Mutations at the interface of an antibody Fv with a DUF1269 protein

The target was a DUF1269 domain-containing protein. Its site comprised an acidic helix, the flanking loops and neighbouring strands.

Target sequence: MTAPVFAGPVDYAVFTFPLGASLHSGLLAVRERVSAGMIDVLDIDAVRRGDDDRGERMPLPEVLDVDHPDIQQLVAAQSFLLDDEDLTDIATELGASRYALVIVYEDRSLAPAAEAFALAGGLELFSGAMDIADLQTVVEKEDIS

Starting Fv: VH: QVQLVQSGAEVKKPGSSVKVSCKASGGSISSTAISWVRQAPGQGLEWMGWINPLLDNINYAQKFQGRVIITADESSNTAYMELNSLKSEDTAVYYCAKDLPEGEFPGSITLHYAFEIWGQGTMVTVSS VL: DIVLTQTPLSLPVSLGDQASISCRSSQSRQGLLNGSVVHWYLQKPGQSPKLLIYKTSNRASGVPDRFSGSGSGTDFTLKISRVEAEDLGVYFCSQKGSSPSITFGAGTKLELK

The two are predicted to dock like this:
């Protein structure tokens, strides 16, 4: 087994829902981002709080319409990256009538540009993440009258 | 921006109960989880539990399980901590604190447990 | 439960000195979502704690850039590049454990020599 090669930052999002919520339009929006090459979904899980307060994976057919072709493609991304500690961290945030959806993804929004720059002889000098609060401070400074 | 104002100091007898209030202004009490943290005189900080009203979620530290009740009343924008069966070692300043309001996306679960906003503290003295 | 050990418990300094405070966790977090991170607070006499650093290295809003945090695994450090009078007080680290627990270190008192 070879380790995967990731091009962009890898991040995650955890969303919570009441039982019975329809996730369809949100998942289709995720699928559209994947189809546009903006992200690659590396894992998807549904998590609930178990009787012993541990996190438990929910079978995805219990919360997703797995017969829809675009949803099937997201389900196929399930790779079980989260361990029991991760699942329990999520579960301790949940009320009894709620569950969570976790999406682990790679940000590929600049991948086509990076490839084109590489063909032009470009090299990545450095990259990093910026705290949005720091950015907001800079923007507010420029807006001072 | 959000401010937390707590109820005043209390003197209690052993075996009684205390209920401390924590009123938010400049924002909603329910915008992020609220924790209760205490500090005995000259001592460090001790987490007691949290409530996240948006998620219908309450968790208590094991040491206080069964003695502490944490609630929130959104209509009065106030959180409460009630500690029962008071003992002299419960003499402390009790703080409410709000978690940093950060998920990367609106509506995502926050896993920080970094307390950005603190109330001024409420001294509870337990003596006979 | 997690135990956080802070060293030193007392740190005498002169104004303008560099100060360094250590926080050691009894456990290393293994999950991907909540890695091994700590938060740092300053409590001045008669005041509530104030958040300085969250998730090991991120400065909270309004915290001067002379404060920096670093670390991974079980070992974490808060540094102050040039101590000012307003920096005096007790510094606490904190960490969230696996089952709902939040632990604070015993504190480090930064005080004038």
């Amino acid at each position: 087994m070879t380790a995967p090669v990731f091009a962009g930052p890898v991040d995650y999002a955890v969303f919570t829902f009441p039982l019975g919520a329809s996730l369809h339009s949100g998942l289709l929006a995720v699928r559209e981002r994947v189809s546009a090459g903006m992200i690659d979904v590396l894992d998807i899980d549904a998590v609930r709080r178990g009787d012993d307060d541990r996190g438990e994976r929910m079978p995805l057919p219990e919360v997703l319409d797995v017969d829809h072709p675009d949803i099937q493609q997201l389900v196929a991304a399930q790779s079980f990256l989260l361990d029991d500690e991760d699942l329990t961290d999520i579960a301790t945030e949940l009320g009894a009538s709620r569950y969570a959806l976790v999406i682990v993804y790679e940000d590929r929004s600049l991948a086509p540009a990076a490839e084109a720059f590489a063909l032009a002889g470009g090299l990545e000098l450095f990259s990093g993440a910026m705290d949005i609060a720091d950015l907001q401070t800079v923007v507010e400074k420029e807006d001072i009258s | 921006q959000v401010q937390l104002v707590q109820s005043g100091a209390e003197v209690k007898k052993p075996g009684s109960s205390v209920k401390v209030s924590c009123k938010a202004s400049g924002g909603s009490i329910s915008s992020t989880a609220i924790s209760w943290v205490r500090q005995a005189p000259g001592q460090g900080l001790e987490w007691m539990g949290w409530i996240n009203p948006l998620l219908d979620n309450i968790n208590y530290a094991q040491k206080f399980q069964g003695r502490v009740i944490i609630t929130a009343d959104e209509s009065s924008n106030t959180a409460y901590m009630e500690l029962n069966s008071l003992k002299s070692e419960d003499t402390a300043v009790y703080y409410c604190a709000k978690d940093l309001p950060e998920g990367e996306f609106p509506g995502s679960i926050t896993l920080h447990y970094a307390f950005e906003i603190w109330g001024q503290g409420t001294m509870v003295t337990v003596s006979s | 439960d997690i135990v956080l050990t802070q060293t030193p418990l007392s740190l005498p300094v002169s104004l303008g000195d560099q100060a360094s405070i250590s926080c050691r966790s009894s456990q290393s977090r293994q999950g991907l979502l909540n890695g091994s991170v700590v938060h740092w607070y300053l409590q001045k006499p008669g005041q509530s704690p104030k958040l300085l650093i969250y998730k090991t290295s991120n400065r909270a809003s309004g915290v001067p850039d002379r404060f920096s945090g670093s670390g991974s695994g079980t070992d974490f450090t808060l540094k102050i590049s040039r101590v000012e009078a307003e920096d005096l007080g007790v510094y606490f680290c904190s960490q969230k454990g696996s089952s709902p627990s939040i632990t604070f270190g015993a504190g480090t008192k930064l005080e004038l020599k």

All structures and effects on binding were predicted by a model, and none was measured. Residues are numbered sequentially along each chain; antibody residues are marked heavy or light, and the rest belong to the target. Each mutant was compared with its parent, the best design at that point.

Heavy Y113H replaced a CDR-H3 tyrosine that lay against Glu93 and hydrogen-bonded to it. The mutant scored above the starting design and became the parent. Histidine kept both interactions, while heavy Trp50 gained contact with Glu93 and heavy Leu111 with Ile90. The smaller ring may have let its neighbours settle against the helix.

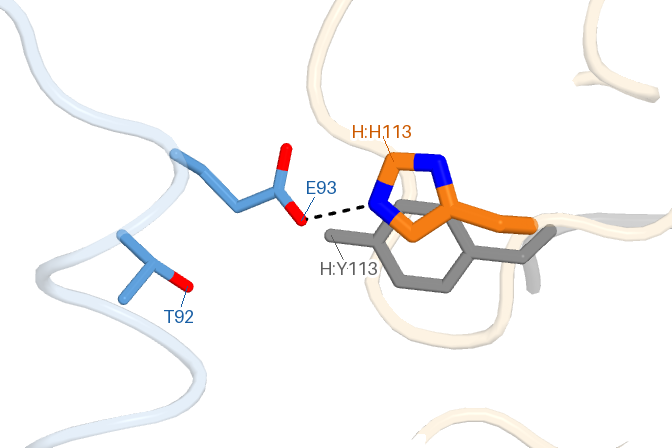
Heavy Y113H beside Thr92 and Glu93, with the old side chain gray, the new one orange and target residues blue. Dashes in these pictures mark polar contacts in a single prediction; a bond that most other predictions lack is treated as absent in the text.

Light Q30T changed a CDR-L1 glutamine whose backbone hydrogen-bonded to Glu85. Predicted binding was about the same, and the parent was retained. Threonine added side-chain hydrogen bonds to Asp83 and Glu85, which perhaps only replaced bonds to water.

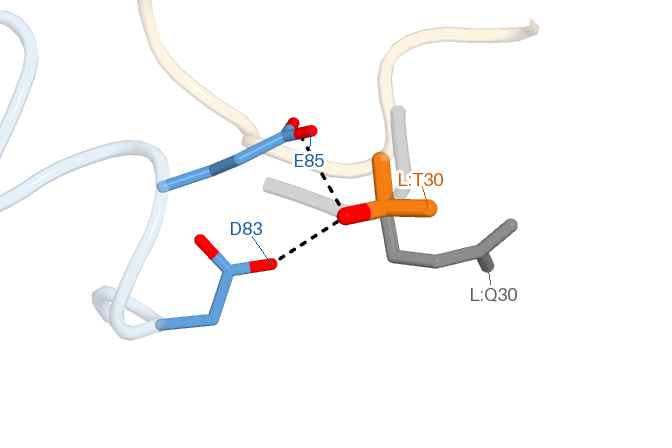
Light Q30T with Asp83 and Glu85.

Light N34L removed a CDR-L1 amide that touched Asp89 and hydrogen-bonded to it. The mutant scored level with the parent and was set aside. Leucine kept the contact without the bond, suggesting that the bond was dispensable.

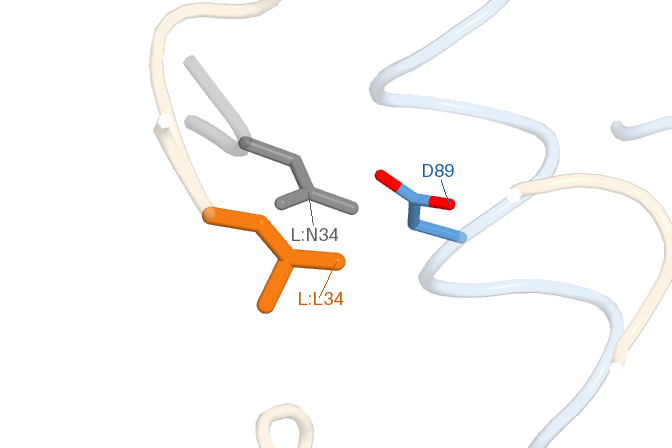
Light N34L next to Asp89.

Heavy D56E lengthened a CDR-H2 side chain that only grazed Gly95 and Ala96. It was expected neither to help nor to hurt, and was not kept. Glutamate reached Ser97 with a hydrogen bond, apparently of little value at this edge of the site.

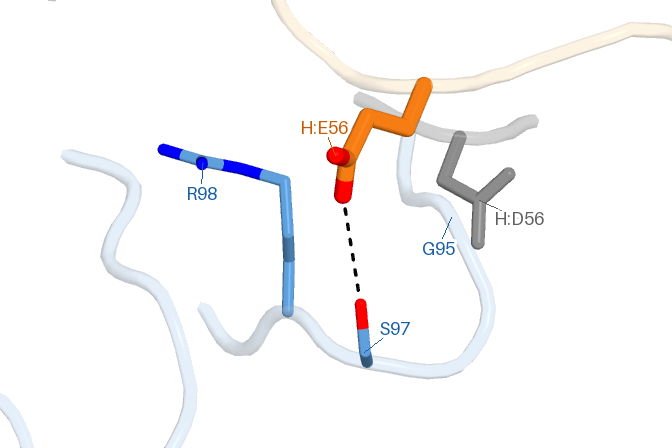
Heavy D56E near Gly95, Ser97 and Arg98.

Heavy L55Q replaced a CDR-H2 leucine that rested on Thr16 and Arg98 and shared a backbone hydrogen bond with Gly95. By the model, the mutant was more likely to bind, and it became the parent. Glutamine preserved the backbone bond and the Thr16 packing while hydrogen-bonding to Thr16 and Arg98. An amide probably suited these polar neighbours better than a hydrocarbon did.

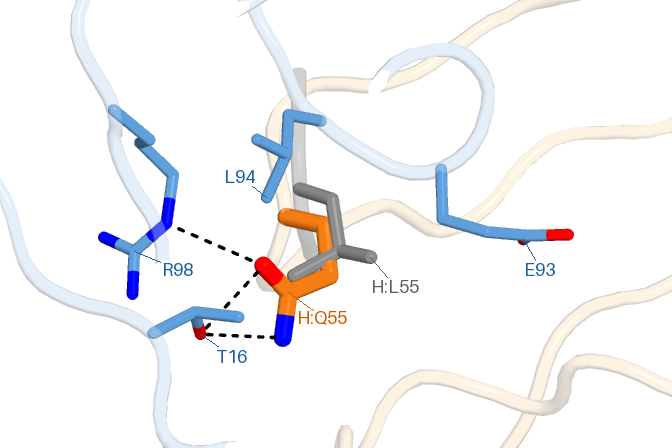
Heavy L55Q among Thr16, Glu93, Leu94 and Arg98.

Heavy Q55A + heavy N57F + light R29Y + light N34S altered both chains. Heavy Gln55 had bonded to Thr16 and Arg98, heavy Asn57 to the backbone of Thr92 and Leu94, and light Asn34 to Asp89; light Arg29 had formed salt bridges with Glu85 and Asp89. The mutant scored far below the parent and was discarded. Light Ser34 still bonded to Asp89, but the other side-chain bonds and the salt bridges disappeared, as did the bonds from heavy Asn59 to Arg49 and Thr92. Packing by heavy Phe57 around the end of the helix apparently could not offset these polar losses, though no single mutation could be blamed.

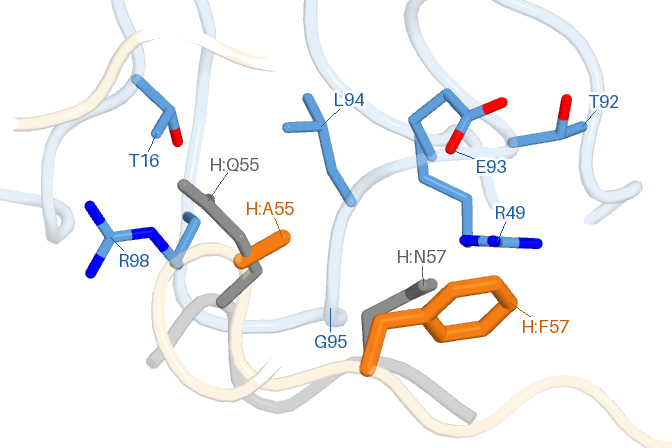
Heavy Q55A + heavy N57F with surrounding residues including Thr16, Arg49, Thr92, Leu94 and Arg98.

Light Q30T + N34Y + G97D + S98T spanned CDR-L1 and CDR-L3. Light Gln30 had bonded to Glu85 through its backbone and light Asn34 to Asp89, while light Gly97 skimmed Asp89 and light Ser98 skimmed Thr88 and Asp89. The combination scored above the parent and was carried forward whole. Light Thr30 bonded to Asp83 and Glu85, and light Thr98 packed against Glu85 and Thr88, whereas light Tyr34 and light Asp97 made only marginal contact. The added methyl group of light Thr98 may have improved the fit to the helix, but that mutation was never tested alone.

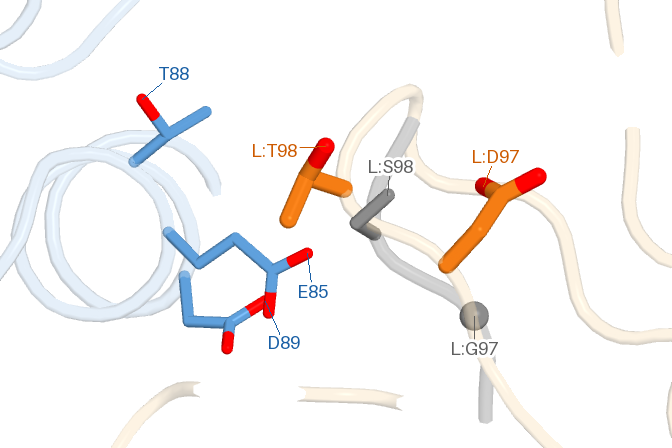
Light G97D + S98T beside Glu85, Thr88 and Asp89.

Heavy I58Y enlarged a CDR-H2 residue in faint contact with Arg49. The prediction hardly moved, and the parent stood. Tyrosine engaged Arg49 no more closely, consistent with a peripheral position.

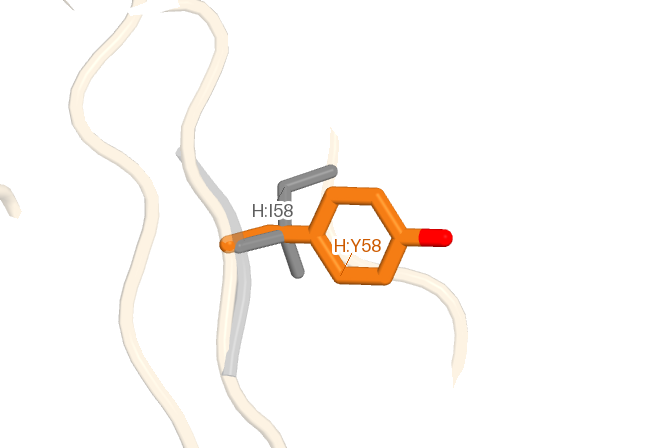
Heavy I58Y, with no target residue close enough to be drawn.

Heavy L54E put an acid in place of a CDR-H2 leucine that brushed Arg98. The mutant was about as likely to bind, by the model, and was not adopted. Despite its complementary charge, glutamate formed no salt bridge with Arg98.

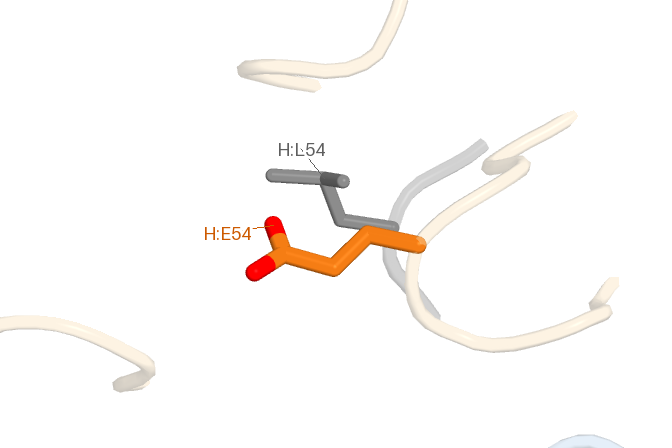
Heavy L54E, with no target residue within drawing distance.

Heavy H113Y restored tyrosine where histidine touched and bonded to Glu93. The reversion was expected to hurt, so histidine stayed. Tyrosine held Glu93 as before, but heavy Trp50 lost its contact there and heavy Gln55 its bond to Arg98. This again suggested that ring size acted through neighbouring residues.

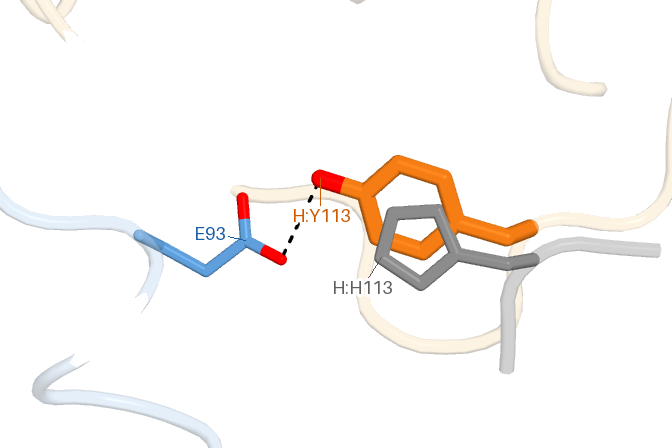
Heavy H113Y against Glu93.

Light T30L removed the hydroxyl that bonded to Asp83 and Glu85. The mutant scored about the same as the parent, which was retained. Leucine kept only the backbone bond to Glu85, implying that the side-chain bonds contributed little.

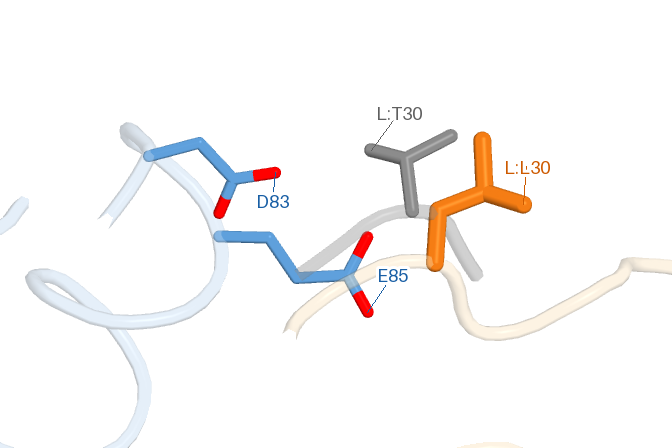
Light T30L near Asp83 and Glu85.

Heavy N57G deleted a side chain that bonded to the backbone of Thr92 and Leu94 and lay against Glu93 and Leu94. The mutation was predicted to be neutral and was not kept. Glycine made scant contact, while light Thr98 gained a hydrogen bond to target Arg54. The contacts did not clearly explain this tolerance.

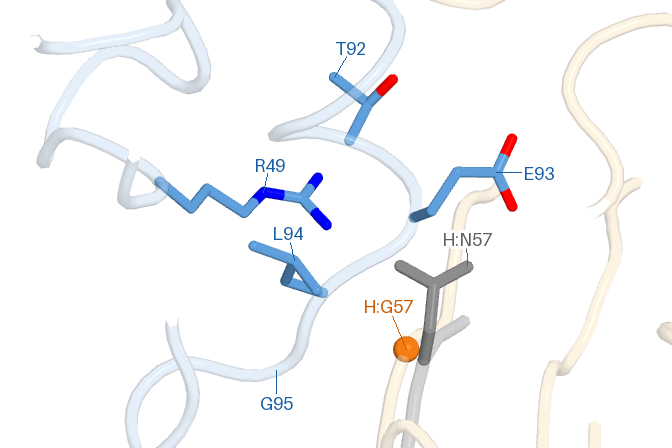
Heavy N57G with Arg49 and Thr92 through Gly95.

Heavy Q55L + light Y34L + light D97G + light T98S revisited earlier positions. Heavy Gln55 had bonded to Thr16 and Arg98, light Thr98 had rested on Glu85 and Thr88, and light Tyr34 and light Asp97 had scarcely reached the helix. By the model, the mutant was far less likely to bind, and it was dropped. Light Leu34 packed against Asp89, but heavy Leu55 lacked the amide's bonds and light Ser98 made only glancing contact. Losing glutamine probably contributed, given its earlier effect alone; the light-chain effects could not be separated.

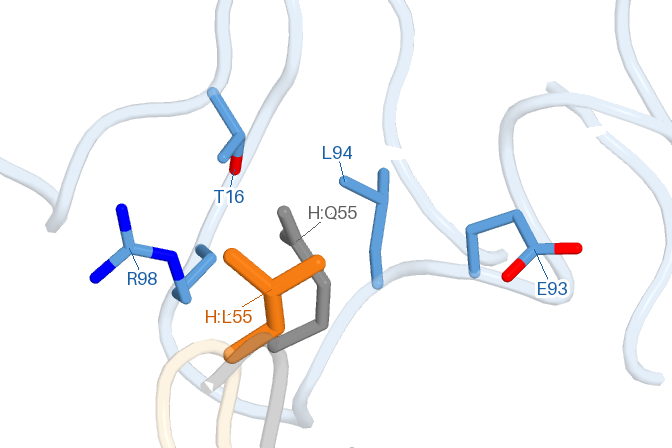
Heavy Q55L among Thr16, Glu93, Leu94 and Arg98.

Light T30Q returned glutamine to the position bonded to Asp83 and Glu85. The mutant scored on a par with the parent, and threonine remained. Only the backbone bond to Glu85 persisted there, further evidence that this side chain mattered little.

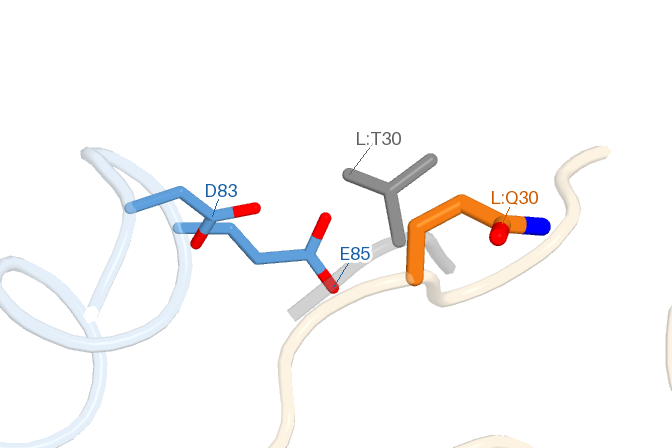
Light T30Q beside Asp83 and Glu85.

Light L33R replaced a CDR-L1 leucine that sat among Tyr12, Leu82, Asp86 and Ile90, with its backbone bonded to Asp86. The mutant scored far below the parent and was rejected. Arginine merely grazed Tyr12, and light Leu32 took up contacts with Tyr12 and Leu82. This largely hydrophobic patch probably could not accommodate a long, charged side chain, despite the acids nearby.

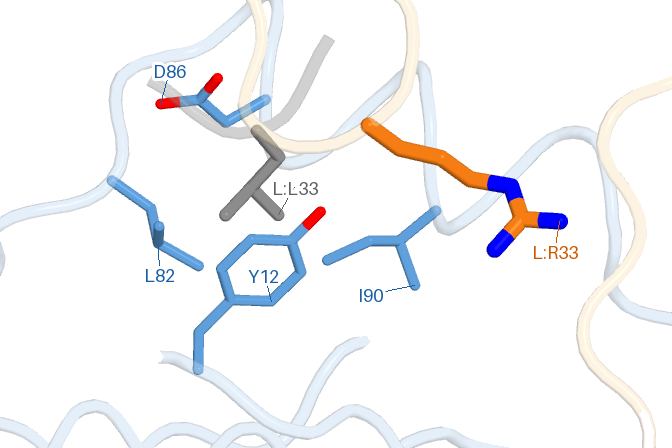
Light L33R with Tyr12, Leu82, Asp86 and Ile90.

The best design carried heavy L55Q + Y113H and light Q30T + N34Y + G97D + S98T. It scored far above the starting Fv, and its interface was predicted with confidence.

Final Fv: VH: QVQLVQSGAEVKKPGSSVKVSCKASGGSISSTAISWVRQAPGQGLEWMGWINPLQDNINYAQKFQGRVIITADESSNTAYMELNSLKSEDTAVYYCAKDLPEGEFPGSITLHHAFEIWGQGTMVTVSS VL: DIVLTQTPLSLPVSLGDQASISCRSSQSRTGLLYGSVVHWYLQKPGQSPKLLIYKTSNRASGVPDRFSGSGSGTDFTLKISRVEAEDLGVYFCSQKDTSPSITFGAGTKLELK

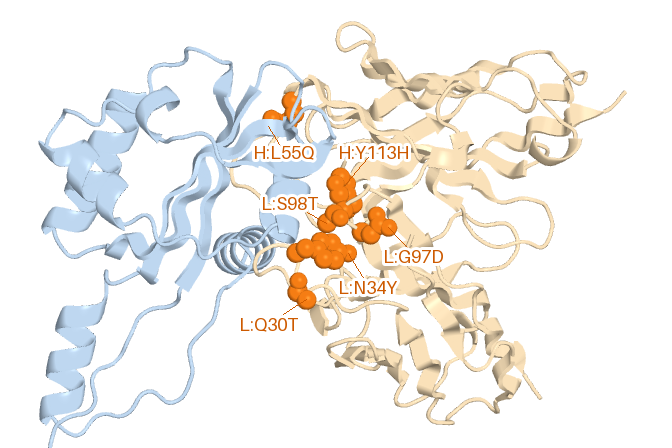
The final complex, with the target pale blue, the binder pale orange and side chains that differ from the start as orange spheres.

Overall, the predictions favored leucine at light 33 for the hydrophobic patch, glutamine at heavy 55 for Thr16 and Arg98, and histidine over tyrosine at heavy 113 for Glu93. The preferred design also met the acidic helix with positive charges, light Arg29 at Glu85 and Asp89 and light Lys96 at Asp89, and with packing from light Thr98, although none of these was tested alone. The single substitutions tried at light 30 and 34 and heavy 54, 56, 57 and 58 made little difference, even when they added hydrogen bonds. The predictions argued against arginine at light 33, and against stripping polar contacts from CDR-H2 and CDR-L1 together.